Mutating an antibody Fv against a bacterial nuclear transport factor 2 family protein

Target, a bacterial nuclear transport factor 2 family protein: MPSHEEAIALFARRRDAWLGEDVDAYLALWAEDMTFQSPVHESPLRGRAAFGELVRRSFAFSRPVAFEFTHIAVHGATVLAEWKIAIERRDGGRRIEWWGMSVAEIHDGLIHTWREYWNPAVFTL

Starting Fv, with VH and VL each numbered sequentially: VH: EVQLVESGGGLVQPGGSLRLSCVASGLKIKNYFFSWVRQAPGKGLEWVSAIIDYRDDTYYSDSVKGRFTISRDSSMNTLYLQMDSLRVEDTAVYFCARIKFSDRVNPYGGPPTLAYWGQGTLVTVSS VL: QSVVTQPPSVSAAPGQKVTISCSGGSFSSGGYGFSWYQQLPGTAPKLLIYDDDKRPSGIPDRFSGSKSGTSATLDITGLQTGDEADYYCGTSDDSTFSTVFGGGTKLTVL

Modelled complex:
Amino acid sequence: MPSHEEAIALFARRRDAWLGEDVDAYLALWAEDMTFQSPVHESPLRGRAAFGELVRRSFAFSRPVAFEFTHIAVHGATVLAEWKIAIERRDGGRRIEWWGMSVAEIHDGLIHTWREYWNPAVFTL
Amino acid sequence: EVQLVESGGGLVQPGGSLRLSCVASGLKIKNYFFSWVRQAPGKGLEWVSAIIDYRDDTYYSDSVKGRFTISRDSSMNTLYLQMDSLRVEDTAVYFCARIKFSDRVNPYGGPPTLAYWGQGTLVTVSS
Amino acid sequence: QSVVTQPPSVSAAPGQKVTISCSGGSFSSGGYGFSWYQQLPGTAPKLLIYDDDKRPSGIPDRFSGSKSGTSATLDITGLQTGDEADYYCGTSDDSTFSTVFGGGTKLTVL
């Protein structure tokens, strides 16, 4: 079970890997059988291999600009996080910023599940 | 005016090789992403390959993986499709097309949309 | 593997409306969009609709698209004989930069 300090350190590594566009370091933070769900996924994306394809596609379309975990709370293996994030499209340079909340399950220093909640209308305006 | 012009098609025997070219004008290929799409005679459209040159990423359909190689030469403003170990089922008109980014941006990217198409080049694989 | 289904043909008289459907069996609806392509006889495909309902510059508003769940439709109003073509829908899943095309719909204007 993660301590609060271990969760902060894990998410700091996630931020740094994402901002650095380091796909290998980013994926190393996730369990092989992980799941990932967001408001734009009707069902969870399953497995680190499929998640890696999503991550590579994300970097192909967008440059990471900012990523901050603003609040982190730990209850057993469950970690709740509030965060702020920004990207810039590589074609045309449009900057998009948004905020969200996530529920994670963390075991043995790895993210096993990640569900995130944010307003998808940010991407339709 | 943006134009994509394919060339290099022709008649080839099974097991043979061809290299298709797609010459761009009115845009610089280094700034965009591209797909090859083929259409067998009397059949529908089939995606073949894409190049997302941000990290030298290339993608292939299962039907061509290991036999076809997509590449580009930015100095010639040209996209290539190297086709090796050709089979009769590879007979088709081959189009190059530019991938357009979705205006509905999501943080994970959107589906590829093919905005500009060349006129195609015919590849016939026959004994 | 996703399968995208279209009717093989549709027809209507000049001035009328047609609707061409497109459905996928296993698509996730989140984050995905449908596109539509017109292929006139002997020519390359042309993009008609992207992001479900958006028209590129130069496409008249008598072409419109919509999406409901894993299904999409292309509506063509005020049919003209020059609209006689094959129409393809396209989409993808989250895993590749591939486009999964429907089998195509032949529009005949009678």

All structures and binding effects here are predictions from modelled interfaces, not measurements.

If the binder is mutated at VH Y59F, D103N and P107G, it is predicted to bind the target less strongly. The mutations remove a hydroxyl from CDR-H2, and a negative charge and a rigid proline from CDR-H3. Neither this variant nor the starting Fv can be placed reliably on the target, so contacts cannot explain the difference. The starting Fv remains the parent sequence.

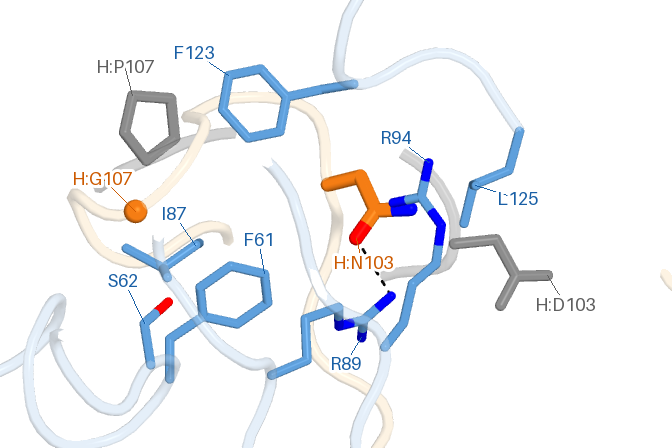
VH P107G and D103N with target F61, R89 and F123, showing old side chains in gray, new ones in orange and target residues in blue. Only one of the repeated predictions is pictured each time, with dashes for its possible hydrogen bonds; the text counts only contacts that most of the models share.

If the binder takes on VH R55H, N106M and Y108L, its predicted engagement with the target is impaired. CDR-H2 gives up an arginine, while CDR-H3 trades an amide and a phenol for nonpolar side chains. The binding mode is again uncertain, leaving no structural explanation, and the mutations are dropped.

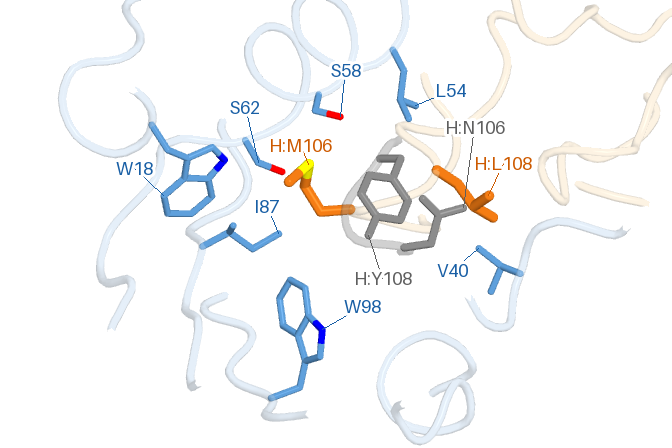
VH Y108L and N106M with target V40, L54, I87 and W98.

Once VH D57Y, VL G31F and VL T96S are in the sequence, predicted affinity is much higher. The Fv now settles into a defined position. VH Y57 in CDR-H2 lies against target R56, where an aromatic ring suits the long, flat-ended arginine side chain. VL F31 in CDR-L1 covers target loop residues V40 and H41 with a nonpolar surface that glycine cannot supply. VL S96 in CDR-L3 forms a backbone hydrogen bond with target R57. The new rings plausibly help anchor the Fv, though no mutation is tested alone. This variant becomes the parent sequence.

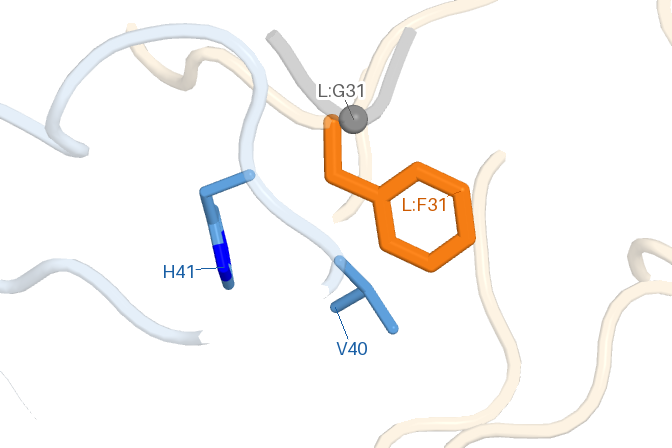
VL G31F with target V40 and H41, the earlier binder overlaid on the new pose.

After VH F33W, the binder shows a predicted loss in affinity relative to the parent sequence. In CDR-H1, the phenylalanine meets target helix residues A60 and F61, whereas the tryptophan reaches only A60. VH F101 picks up target A60 and VH S102 gains a backbone hydrogen bond to target R89, but VH Y54 leaves target F59 and A60, and VL S28 loses its backbone bond to target R46. In this background, the larger ring seems to unsettle its neighbours. The parent sequence stays.

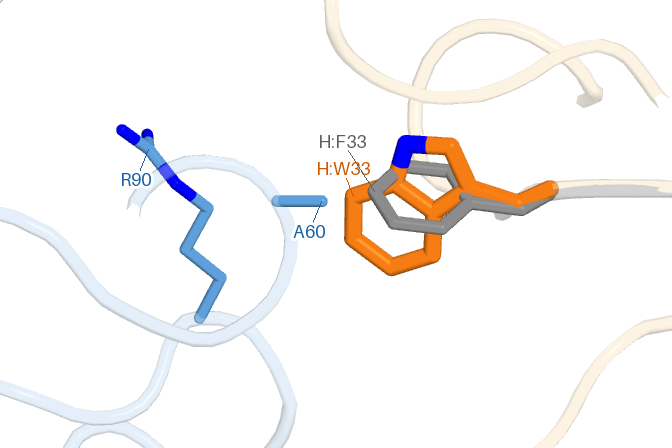
VH F33W with target A60 and R90, the earlier binder overlaid on the new pose.

If VL S28A is applied, binding is expected to go down. Serine and alanine at this CDR-L1 position make the same backbone-to-backbone hydrogen bond with target R46, so the contacts do not account for the loss of predicted affinity. Serine is retained.

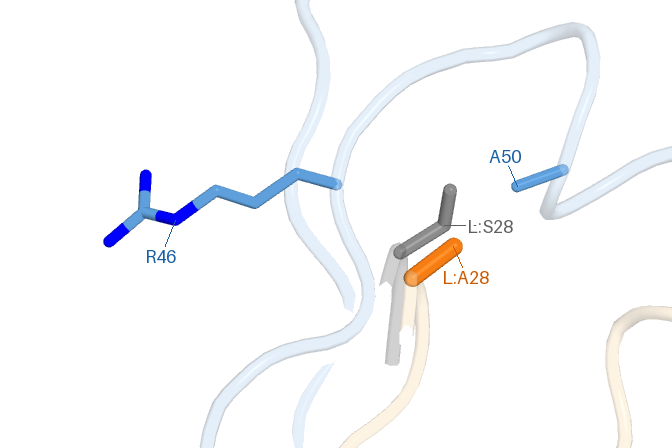
VL S28A with target R46 and A50.

Here VH Y54S, VL F31L and VL Y32N are examined, and predicted binding is diminished. VH Y54 in CDR-H2 hydrogen bonds to target E21 and rests against E21, F59, A60 and R90, while serine holds none of these. VL L31 keeps target V40 but loses H41, and VL N32 lacks the tyrosine's hydrogen bond to target E42. The Fv shifts, pulling VL S28 and S29 away from the target's H41 to R46 loop, despite new CDR-H3 contacts with target R89 and I96. Losing three aromatic rings probably costs both reach and buried surface. The variant is set aside.

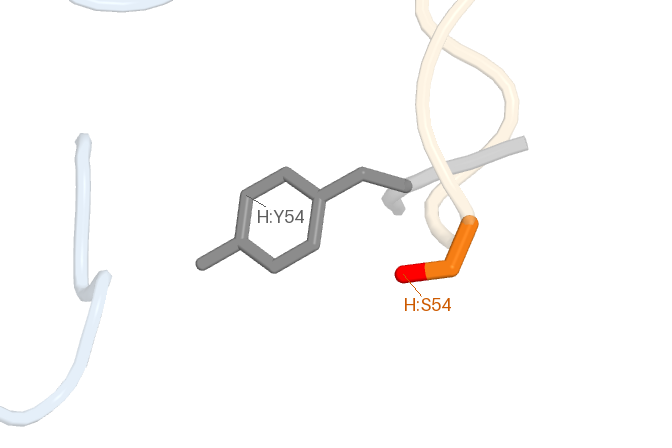
VH Y54S, with the earlier binder overlaid on the new pose and no target residue near enough to draw.

If the binder is mutated at VH F101V, VL D93E and VL D94I, it is predicted to bind far less strongly. VH V101 in CDR-H3 still meets target F61, and VL E93 in CDR-L3 loses only a glancing contact with target R57. The clearest change is at VL 94, where aspartate hydrogen bonds to target H41 and makes a backbone bond with R57, but isoleucine has no lasting contact. The Fv moves, loosening VH Y54 and VL S28 as well. The lost polar anchor is a likely contributor, and the parent sequence is unchanged.

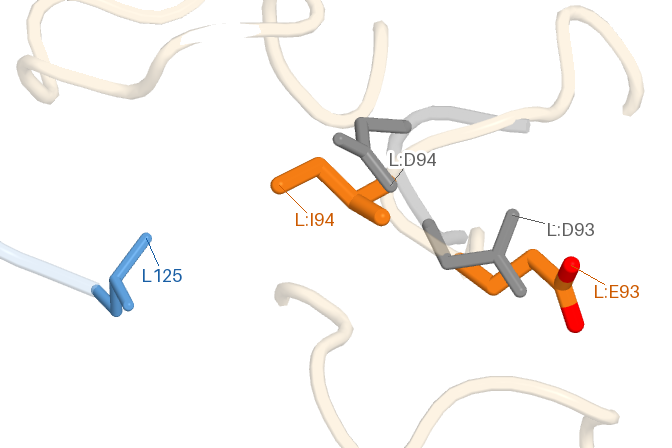
VL D94I and D93E with target L125, the earlier binder overlaid on the new pose.

If the binder takes on VH F101Y, VH P112Q and VL S28D, its engagement with the target is expected to be severely impaired. In the parent sequence, VH F101 sits against target F61, VH P112 in CDR-H3 grazes target R57, and VL S28 bonds to the backbone of target R46. The variant has no dependable binding mode. A hydroxyl at a nonpolar contact, a looser CDR-H3 or a new charge in CDR-L1 could each be responsible. None is kept.

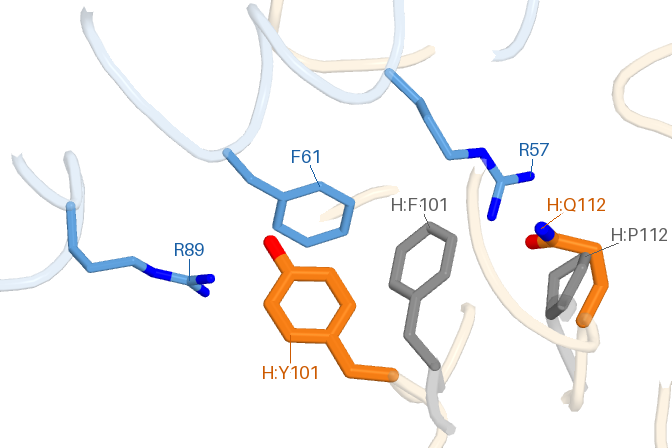
VH F101Y and P112Q with target R57, F61 and R89, the variant overlaid on the earlier pose.

Once VL F97I is in the sequence, predicted affinity is higher. The CDR-L3 phenylalanine presses against target R57, whereas isoleucine only brushes it. Reduced contact does not itself explain the gain, although a smaller side chain may leave more room around an arginine that other CDR-L3 residues also engage. This variant becomes the parent sequence.

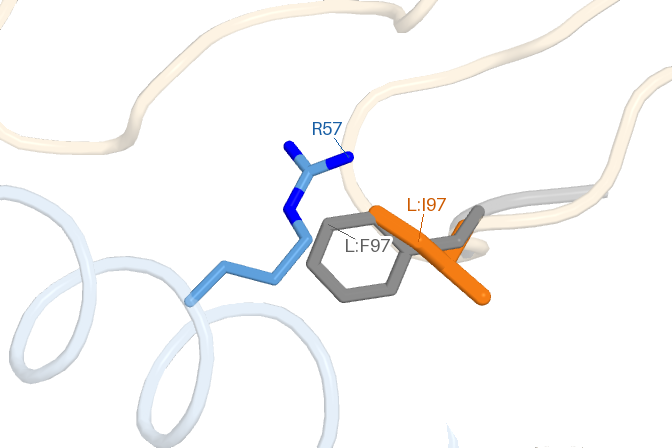
VL F97I with target R57.

After VH F33W, F101L and V105I, the binder shows a predicted gain in affinity over the parent sequence. VH W33 contacts target A60, just as the phenylalanine does in this parent. VH F101 lies against target R57 here, and leucine turns instead to target F61, a good nonpolar match. In CDR-H3, VH I105 keeps the valine's contact with target F123 and extends to T124. Since F33W alone is unfavorable in the earlier background, it is either accommodated by the other changes or outweighed by them. All three mutations enter the parent sequence.

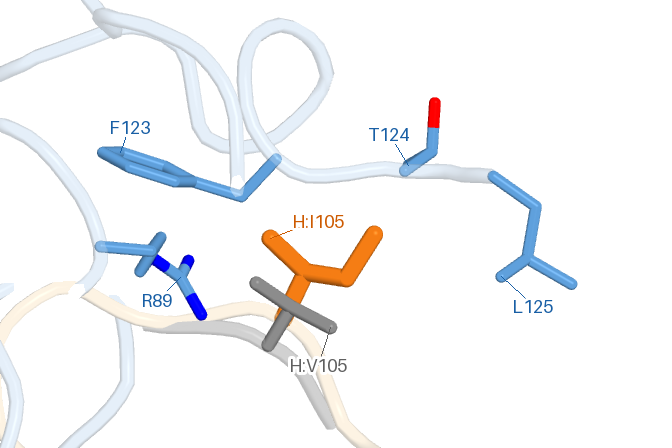
VH V105I with target R89, F123, T124 and L125.

If VH D53L, VH N106T and VL G30R are applied, binding is expected to go down sharply. VH D53 in CDR-H2 touches target A60, a contact leucine does not hold, while VH 106 stays at the fringe near target F123. VL G30 in CDR-L1 pairs its backbone with target E42 and S43. Arginine pairs with target V40 instead, rests against it, bonds to the P39 backbone and forms a salt bridge with E42. The Fv shifts, and although VH Y54 regains contacts, VH R55 loses its salt bridge to target E21 and VH I105 leaves target T124. The new interactions apparently do not make up for the altered alignment. The variant is dropped.

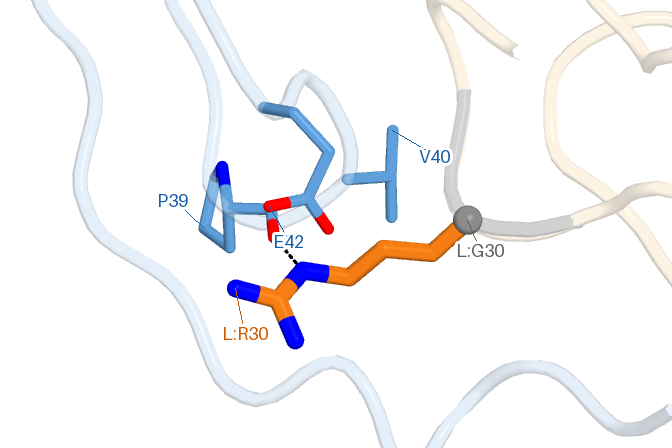
VL G30R with target P39, V40 and E42, the earlier binder overlaid on the new pose.

Here VH Y54D, VL D94Y and VL I97L are examined, and predicted binding is greatly diminished. VH D54 gives up the tyrosine's contact with target R90, despite its complementary charge. VL Y94 leans on target H41 and makes a backbone bond with R57, but lacks the aspartate's hydrogen bond to H41 and its contact with target L54. VL L97 meets target R57 as isoleucine does here. CDR-H3 gains contacts with target R89, R94 and I96, while VH G110 and VL S28 lose their backbone bonds to the target. Positions VH 54 and VL 94 are the likelier causes, and the parent sequence stands.

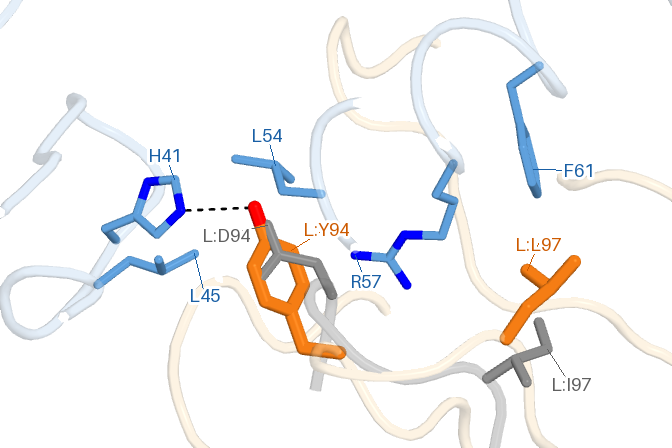
VL D94Y and I97L with target H41, L54 and R57.

If the binder is mutated at VL G30L, it is predicted to bind less strongly. Like arginine, leucine pairs its backbone with target V40 in place of E42 and S43. CDR-H3 gains backbone bonds to target R89, but VH I105, P107 and Y108 lose target T124, W118 and F36, respectively. This single mutation suggests that glycine's size or flexibility lets CDR-L1 align with the target loop, with effects reaching into VH. Glycine stays.

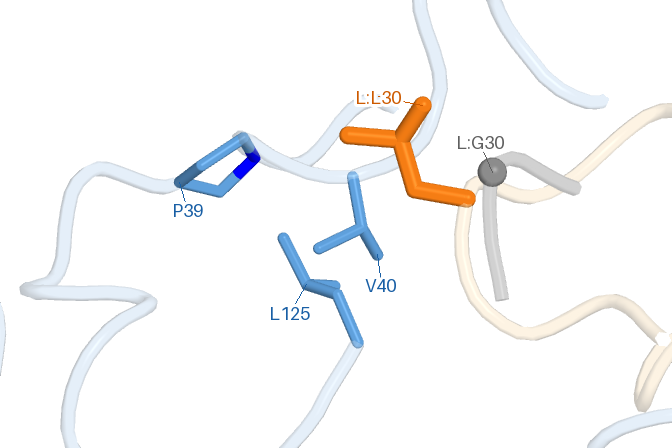
VL G30L with target P39 and V40, the earlier binder overlaid on the new pose.

If the binder takes on VH W33Y, R55N and Y59L, its predicted engagement with the target is strongly impaired. VH Y33 hydrogen bonds to the backbone of target A60 and meets F61. In CDR-H2, VH N55 loses the salt bridge to target E21, though it also removes a positive charge near target R90, and VH L59 cannot replace the tyrosine's hydrogen bond to target E53. The Fv shifts, and VH D53, I105 and G110 lose target contacts. Giving up both acidic partners probably outweighs the gains. The variant is not kept.

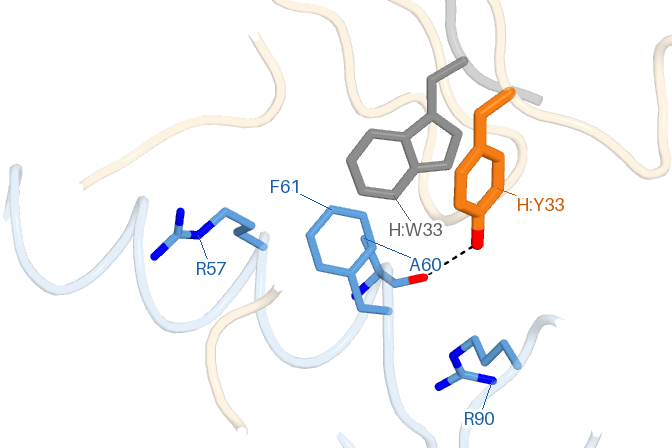
VH W33Y with target R57, A60, F61 and R90.

The best design carries VH F33W, D57Y, F101L and V105I with VL G31F, T96S and F97I. It has a confidently modelled interface and is predicted to bind far better than the starting Fv.

Final sequence: VH: EVQLVESGGGLVQPGGSLRLSCVASGLKIKNYWFSWVRQAPGKGLEWVSAIIDYRDYTYYSDSVKGRFTISRDSSMNTLYLQMDSLRVEDTAVYFCARIKLSDRINPYGGPPTLAYWGQGTLVTVSS VL: QSVVTQPPSVSAAPGQKVTISCSGGSFSSGFYGFSWYQQLPGTAPKLLIYDDDKRPSGIPDRFSGSKSGTSATLDITGLQTGDEADYYCGTSDDSSISTVFGGGTKLTVL

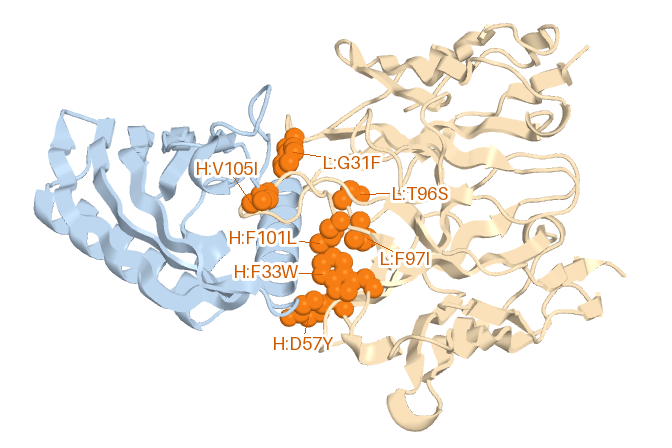
The final complex, with the target in pale blue, the binder in pale orange and side chains that differ from the start as orange spheres.

Along the target's V40 to R46 loop, the predictions favor backbone pairing through VL S28 and G30, aromatic side chains at VL 31 and 32, and hydrogen bonds to target H41 from VL S29 and D94. VL framework K67 adds a salt bridge to target E42. Along the target helix, they favor VH Y59 at E53, VH Y57 at R56, VL I97 beside R57 and nonpolar VH L101 at F61, with VH W33 and D53 flanking A60. VH Y54 covers target R90, and VH R55 pairs with target E21.

CDR-H3 supplies the main hydrophobic contact. VH I105 and P107 share target F123, with P107 also meeting W98 and W118, and VH Y108 sits among target F36, V40 and L54 while hydrogen bonding to E116. These roles rest mainly on the modelled structure, as none of these positions is mutated alone.

The predictions disfavor bulk at VL 30, alanine at VL 28 and VH F33W without the later changes. They also disfavor combinations that remove the ring at VH 54, the carboxylate at VL 94 or the CDR-H2 partners of target E21 and E53. New local contacts tend not to help when they disturb the backbone alignment elsewhere.